The binder covered a β-sheet face of a DUF7668 domain-containing protein from an unclassified Pseudoxanthomonas, where hydrophobic side chains lay among acidic ones. None of these binders was made or assayed, so all structures and outcomes are computed.

Target sequence: MTQPDDIVPVQRNEDREQVVPSAWRPTIAAIVAAFRDGDFALERGIADVSLRASIDGAWLSDNVAAYGGTLDTLPPETWWTSVYVWMGEWWEVLVDLFTVEEGRSDLVLFLRVRERASKYEFEVTSLHVP

Starting minibinder, 93 residues: MSPLVKFLNAVARVQERKRALATDAKKVAESFVKNLGGFKVVSGDDADEYEEGDYVYKRADVFDPESGEDAELYYRYRKDNKGAPEYEFRDPQ

Predicted complex (target, then binder):
Amino acid sequence: MTQPDDIVPVQRNEDREQVVPSAWRPTIAAIVAAFRDGDFALERGIADVSLRASIDGAWLSDNVAAYGGTLDTLPPETWWTSVYVWMGEWWEVLVDLFTVEEGRSDLVLFLRVRERASKYEFEVTSLHVP
Amino acid sequence: MSPLVKFLNAVARVQERKRALATDAKKVAESFVKNLGGFKVVSGDDADEYEEGDYVYKRADVFDPESGEDAELYYRYRKDNKGAPEYEFRDPQ
């Protein structure tokens, strides 16, 4: 099991899911913190993060409300179970979310990550129970 | 294998791990199929259900209007309703 202070590199593994790379974790945590604070549209802005064009903040907020919990900040435990996979031109990322009421919830944050011009761009694609 | 099928199979593997100790496998499986709508993917309920051995087998058609891609979902769960359902997405034909 990877320790919290180990560096987990970005890899392009087409064959299996892997633990989310260390380089992406601060950005992902910031996205979840924004949603916890009610900014599902990411109006305050996070560098290199956007919502998929076909979704909006209201839809994401409604998905959380339909689930019936209160999102919590993202604890280190998520990195033990959250995964990513290389799709050939981008990565899909599945992040386990936590609620104040339950701790570990059934909710998952879905992201698509692309490498462009020596940086990573993050696209929120959904937040729901798969 | 299309990108849709590859992605949905990755989701399926995560769900199988998360639900390894499920006590209502039928409910878990039906919820998973319904929750494909969270990807804005359309699923049909036109598959016949049948039982063979210790399992119930089901099928669903899947369509992603954003990419225009189709997939077929084959899934099964134990008749005693325990444990993770098993899912396999396939390219059509």
């Amino acid at each position: 099991m990877t320790q919290p202070d180990d560096i987990v590199p970005v890899q392009r593994n087409e064959d299996r899911e892997q633990v989310v790379p260390s380089a992406w974790r601060p950005t992902i945590a910031a996205i979840v913190a924004a949603f916890r604070d009610g900014d599902f549209a990411l109006e305050r802005g996070i560098a290199d993060v956007s919502l998929r064009a076909s979704i909006d903040g209201a839809w994401l907020s409604d998905n959380v409300a339909a689930y019936g919990g209160t999102l919590d900040t993202l604890p280190p435990e998520t990195w033990w179970t959250s995964v990513y996979v290389w799709m050939g031109e981008w990565w899909e990322v599945l992040v386990d979310l936590f609620t104040v009421e339950e701790g570990r919830s059934d909710l998952v944050l879905f992201l698509r990550v692309r490498e462009r011009a020596s940086k990573y761009e993050f696209e929120v694609t959904s937040l729901h129970v798969p | 294998m299309s990108p849709l099928v590859k992605f949905l199979n990755a989701v399926a593997r995560v769900q199988e791990r998360k639900r390894a100790l499920a006590t209502d496998a039928k409910k878990v499986a039906e919820s998973f199929v319904k929750n494909l709508g969270g990807f804005k993917v359309v699923s049909g309920d036109d598959a016949d259900e049948y039982e063979e051995g210790d399992y119930v087998y089901k099928r669903a058609d899947v369509f992603d209007p954003e990419s225009g891609e189709d997939a077929e979902l084959y899934y099964r769960y134990r008749k005693d309703n325990k444990g993770a359902p098993e899912y396999e997405f396939r390219d059509p034909q």

The binder's helix 1 lay across this face. Its F7, V11 and V14 covered target V83, E92, L94, F110 and P130, while its K18 and R19 formed salt bridges with target D96 and D106.

Trial 1 made Q15N and F39Y, and computed scoring placed it above the starting design. In helix 2, binder F39 had lacked a stable contact, whereas Y39 rested against target H128 and P130. Binder position 15 only grazed P130 either way, so the added packing was the likelier cause. This variant became the incumbent.

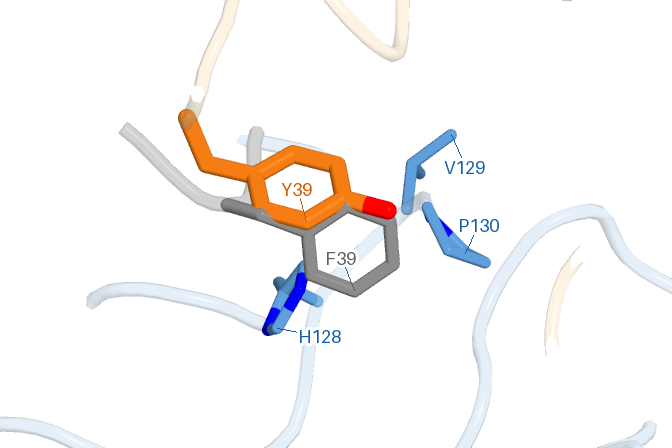
F39Y by target H128 and P130, with the old binder overlaid on the new pose (old side chain gray, new orange, target blue). In every panel, a dashed line is a polar contact in that particular model; the discussion ignores those that don't recur across predictions.

Trial 2 combined F7Y, V14Y and R17M, and predicted affinity fell sharply. The original helix 1 residues had touched target E92 and F110, V83 and L94, and T81, respectively. The variant could not be placed reliably, so crowding by the tyrosines was only a possibility.

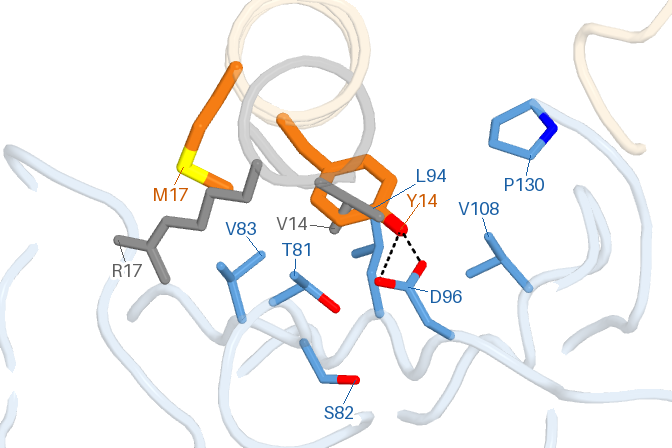
V14Y and R17M near target T81, V83 and L94.

Trial 3 introduced R13L, V14K and N35K, and the predicted verdict was strongly destabilizing for binding. The edits removed the arginine paired with target E17 and put charges where the binder had met target L94 and V129. No dependable pose emerged to show which mattered.

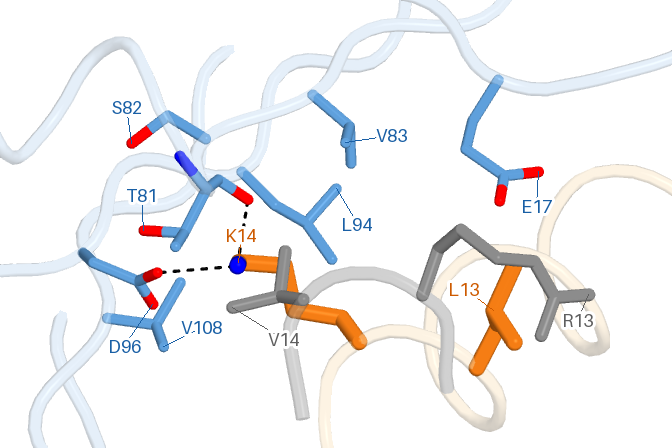
R13L and V14K near target E17, L94 and D96.

Trial 4, K6W with Y39W, was computed to rank below the incumbent. Binder W6 exchanged a salt bridge to target E14 for contacts with D15 and R16, and binder W39 left target H128 and P130 for F110. The binder shifted and its F7 lost F110, suggesting that the bulky rings disturbed the seating of helix 1.

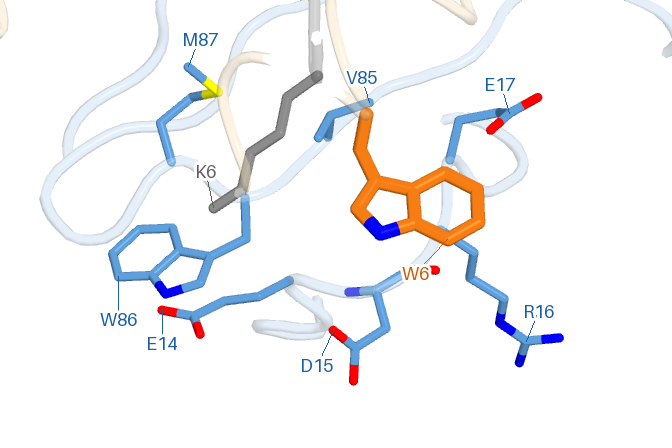
K6W near target E14, D15, R16 and M87.

Trial 5 made F7Y, V11I and R13N, and predicted affinity dropped steeply. The edits added a hydroxyl beside target F110, enlarged a side chain lying on target L94 and P130, and removed the charge facing target E17. The pose was too uncertain to explain the loss.

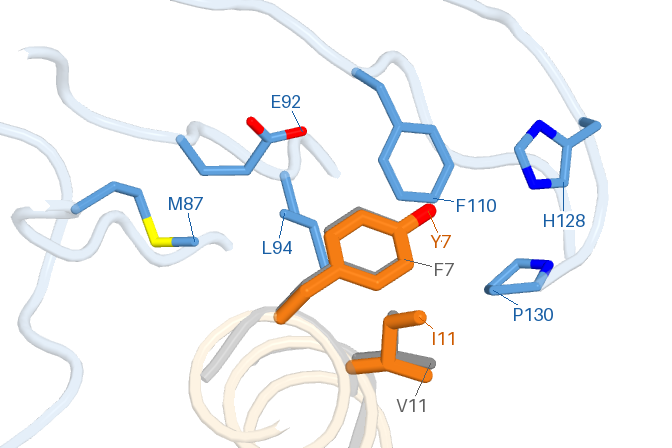
F7Y and V11I near target E92, L94, F110 and P130.

Trial 6 brought A10M, G38K and Y39L, with a modelled verdict of stabilizing for binding. Binder A10 had touched target L94 and E17, and M10 also reached V83, Y84, V85 and E92. Where glycine had offered nothing, binder K38 lay along target W59 and H128 and hydrogen-bonded to N63. Binder L39 settled against target F110 and H128 as the pose adjusted. The longer side chains at 10 and 38 probably filled unused space, though no edit was isolated. All three were carried forward.

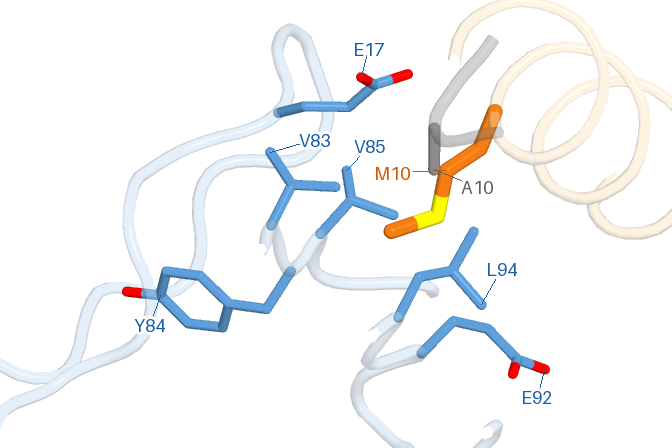
A10M among target E17, V83, Y84, V85, E92 and L94.

Trial 7 combined M10L, V14K, L39F and K40A, and modelled scoring put it about level with the incumbent. Binder L10 kept only target E17 and L94, while binder K14 gained a salt bridge to target D96 and binder F39 added target S126. Gains and losses may have cancelled, and the incumbent stayed.

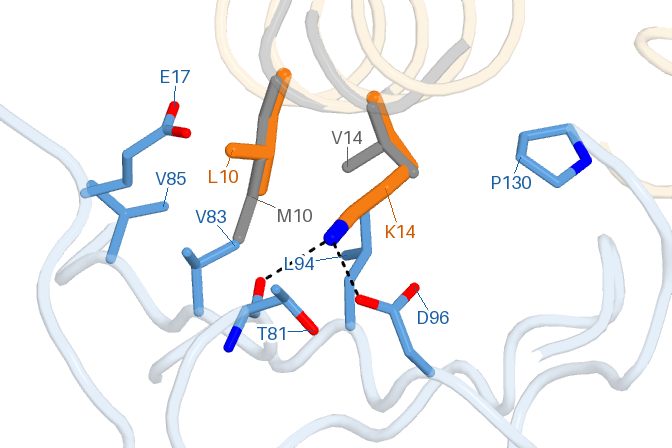
M10L and V14K near target V85, L94 and D96.

Trial 8 made K18I, K40E and E66M, and expected affinity went far down. Binder I18 lost the salt bridge to target D96 and the hydrogen bond to the S105 backbone, and loop residue M66 lost the bridge to target R52. Binder K38 also left target N63 and H128. Losing so many polar links plausibly explained the fall.

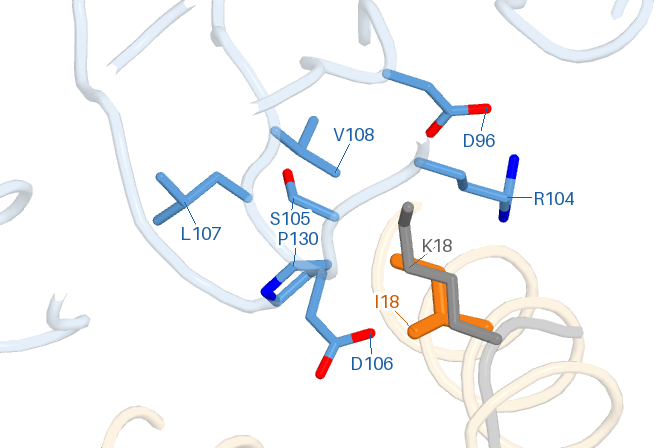
K18I near target D96, S105, D106 and P130.

Trial 9 paired R13Y with K18Y and was predicted to destabilize binding severely. Neutral rings replaced the positive groups facing target E17 and D96, probably a poor match for those acids, but there was no trustworthy pose to confirm it.

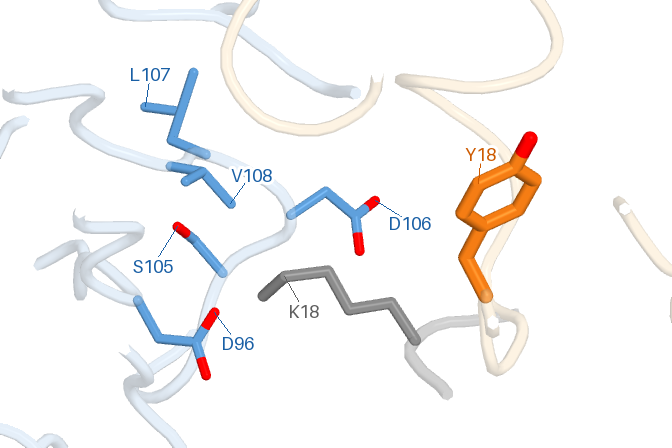
K18Y overlaid on the earlier pose, near target D96 and D106.

Trial 10, R19H with N35H, scored far below the incumbent in the prediction. The shorter, mostly neutral H19 no longer paired with target D106. In helix 2, H35 hydrogen-bonded to target H128 instead of V129, and binder K38 came away from target W59 and N63. Either site could have been responsible.

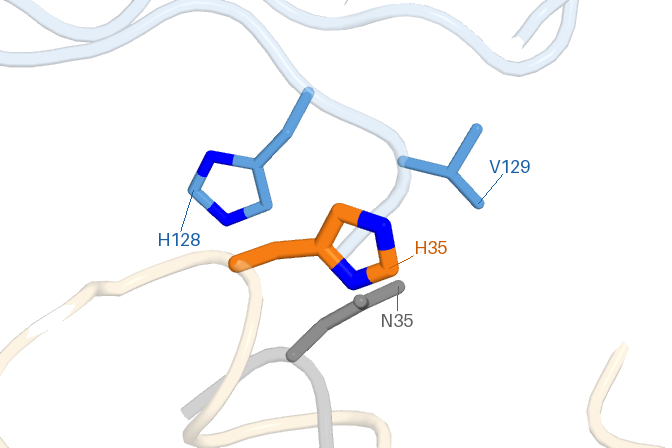
N35H beside target H128 and V129.

Trial 11 introduced P3G, K6M and E66N, and predicted affinity hardly changed. Binder M6 traded hydrogen bonds to the target backbone at E14 and W86 for packing against D15 and V85. Binder N66 lost target R52, and position 3 still only brushed target M87. These peripheral contacts appeared replaceable, but the edits were not kept.

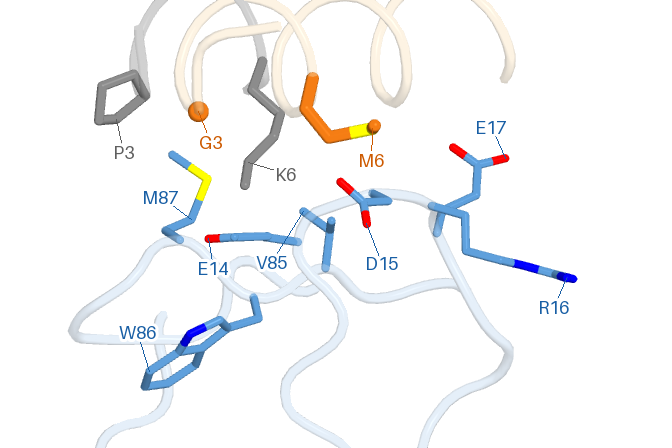
K6M and P3G near target D15, V85 and M87.

Trial 12 made K18R and N35H, and the computed verdict was strongly destabilizing. Binder R18 bridged both target D96 and D106, but binder H35 lost the hydrogen bond to target V129, and K38 again lost target N63. The resemblance to trial 10 pointed to N35H unsettling helix 2, without proving it.

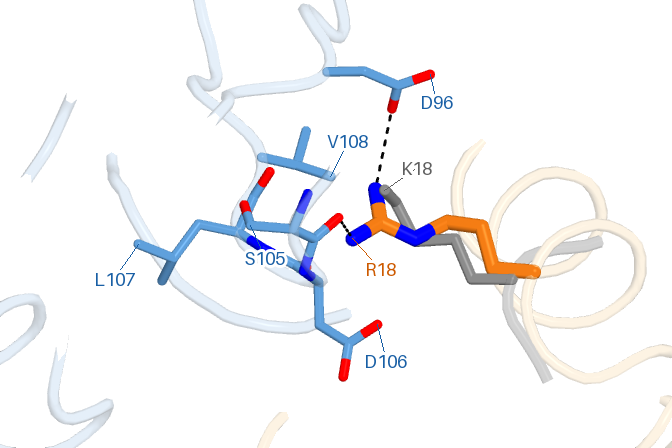
K18R near target D96, S105 and D106.

Trial 13 combined V14K, L21N, K40A and A84P, and computed scoring placed it above the incumbent. Binder V14 had touched only target L94. K14 kept that contact, reached target V108 and P130, hydrogen-bonded to the T81 backbone and formed a salt bridge with D96. Lysine's hydrocarbon stem and charged tip seemed suited to this hydrophobic patch with an acid beside it. The three loop edits made no lasting target contact, though indirect effects remained possible, and companion edits may have masked the lysine's value in trials 3 and 7. All four edits were carried forward.

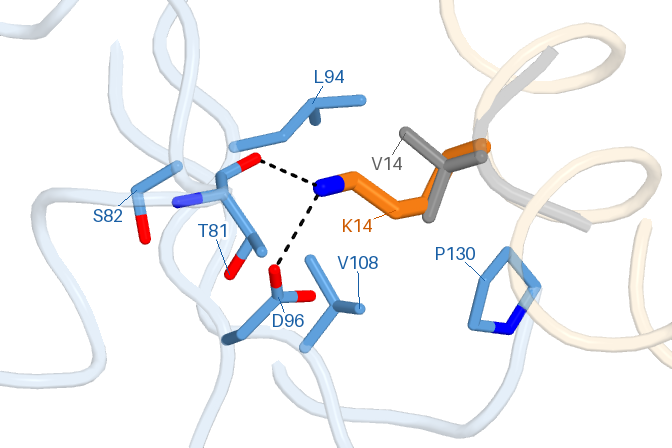
V14K among target T81, L94, D96, V108 and P130.

Trial 14 paired K6L with R13H, and expected affinity stayed about the same. Binder L6 gave up its hydrogen bonds and lay against target V85 and M87. Binder H13 held target E17 by a hydrogen bond in place of a salt bridge. The substitutes apparently sufficed, and the incumbent stood.

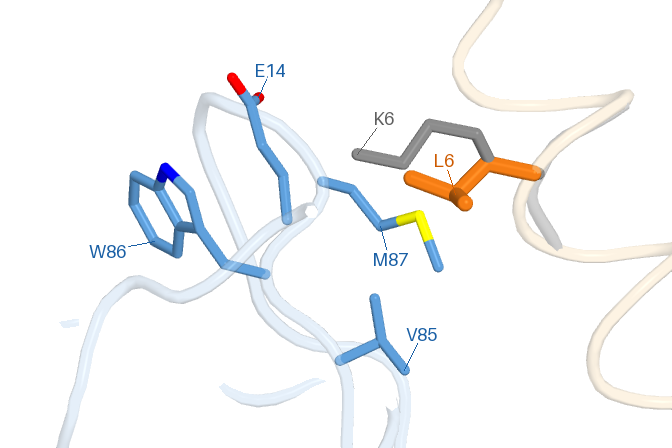
K6L near target E14, V85, W86 and M87.

Trial 15 made F7Y, K38R, L39A and E66D, modelled as greatly destabilizing for binding. Binder Y7 kept its partners, and D66 paired with target R52. However, binder R38 merely skimmed target W59, and A39 no longer reached target F110 or H128. The loosened helix 2 was the likeliest cause.

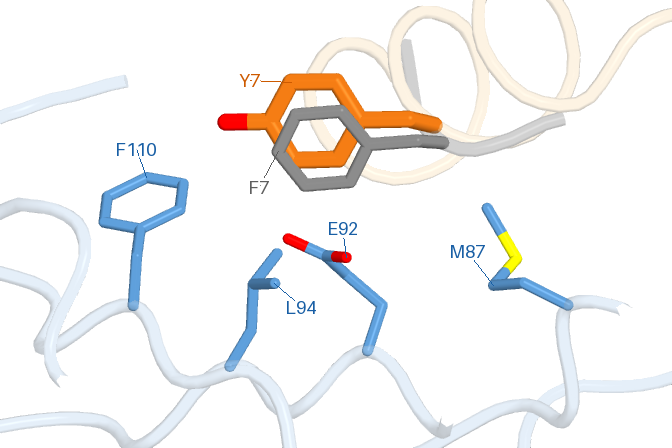
F7Y near target E92 and F110.

Trial 16, with P3R, K6V and E66V, was predicted to rank below the incumbent. Binder R3 left target W90 for a salt bridge with E14, the short V6 lost lysine's hydrogen bonds, and V66 moved from target R52 to R112. Binder F7 and V11 lost target F110 and P130, respectively, as in trial 4, which may have outweighed the new bridge.

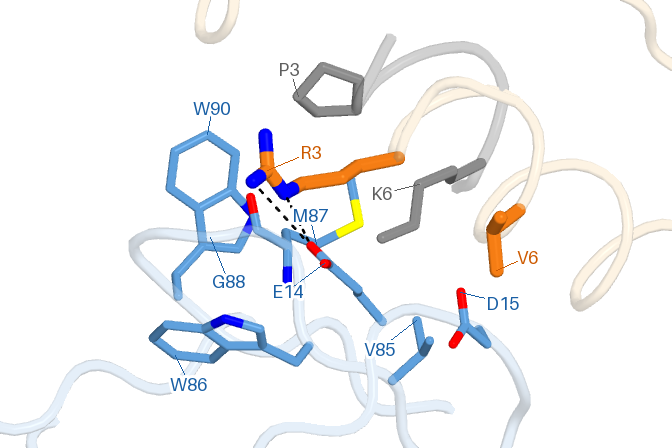
P3R and K6V near target E14, M87 and W90.

Trial 17 introduced V11P and K14Q, and predicted affinity fell steeply. Proline probably distorted helix 1 where valine had met target F110 and P130, and glutamine lacked the charge to pair with target D96. No reliable pose was available to check either idea.

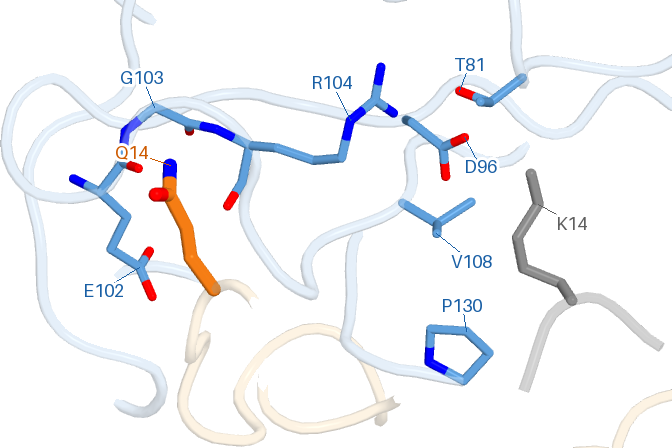
K14Q overlaid on the earlier pose, near target T81, D96 and V108.

The best design came from trial 13 and was predicted to bind far better than the start, with a confidently modelled interface. It carried A10M, V14K, Q15N, L21N, G38K, F39L, K40A and A84P.

Its sequence: MSPLVKFLNMVARKNERKRANATDAKKVAESFVKNLGKLAVVSGDDADEYEEGDYVYKRADVFDPESGEDAELYYRYRKDNKGPPEYEFRDPQ

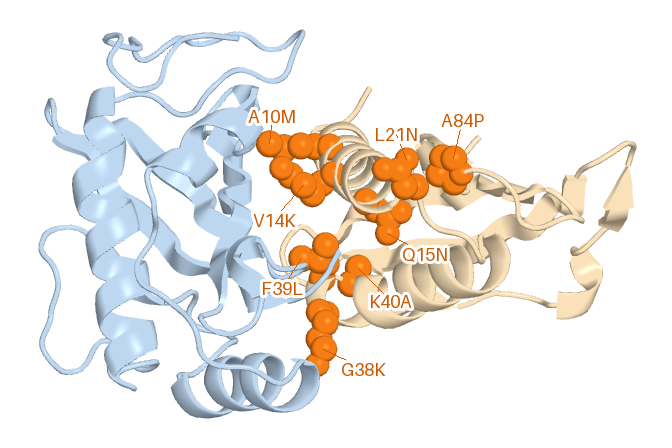
The final complex, with the target pale blue, the binder pale orange and side chains changed from the start as orange spheres.

The predictions favored an unbroken helix 1 with hydrophobic side chains against the target's sheet: phenylalanine at 7, a long methionine at 10 and valine at 11. Beside these they favored lysines at binder 14 and 18 for target D96, arginine at 19 for target D106, and a positive or hydrogen-bonding residue at 13 for target E17. On helix 2 they favored N35 against target V129, K38 reaching target N63, and a hydrophobic residue at 39 large enough to meet target F110 and H128. Binder positions 3, 6 and 66 tolerated some substitutions. The changes to avoid, all seen only in combination, were uncharged residues at 18, histidine at 19 or 35, tyrosine at 7, proline at 11, and any that broke the hydrogen bond from binder K38 to target N63.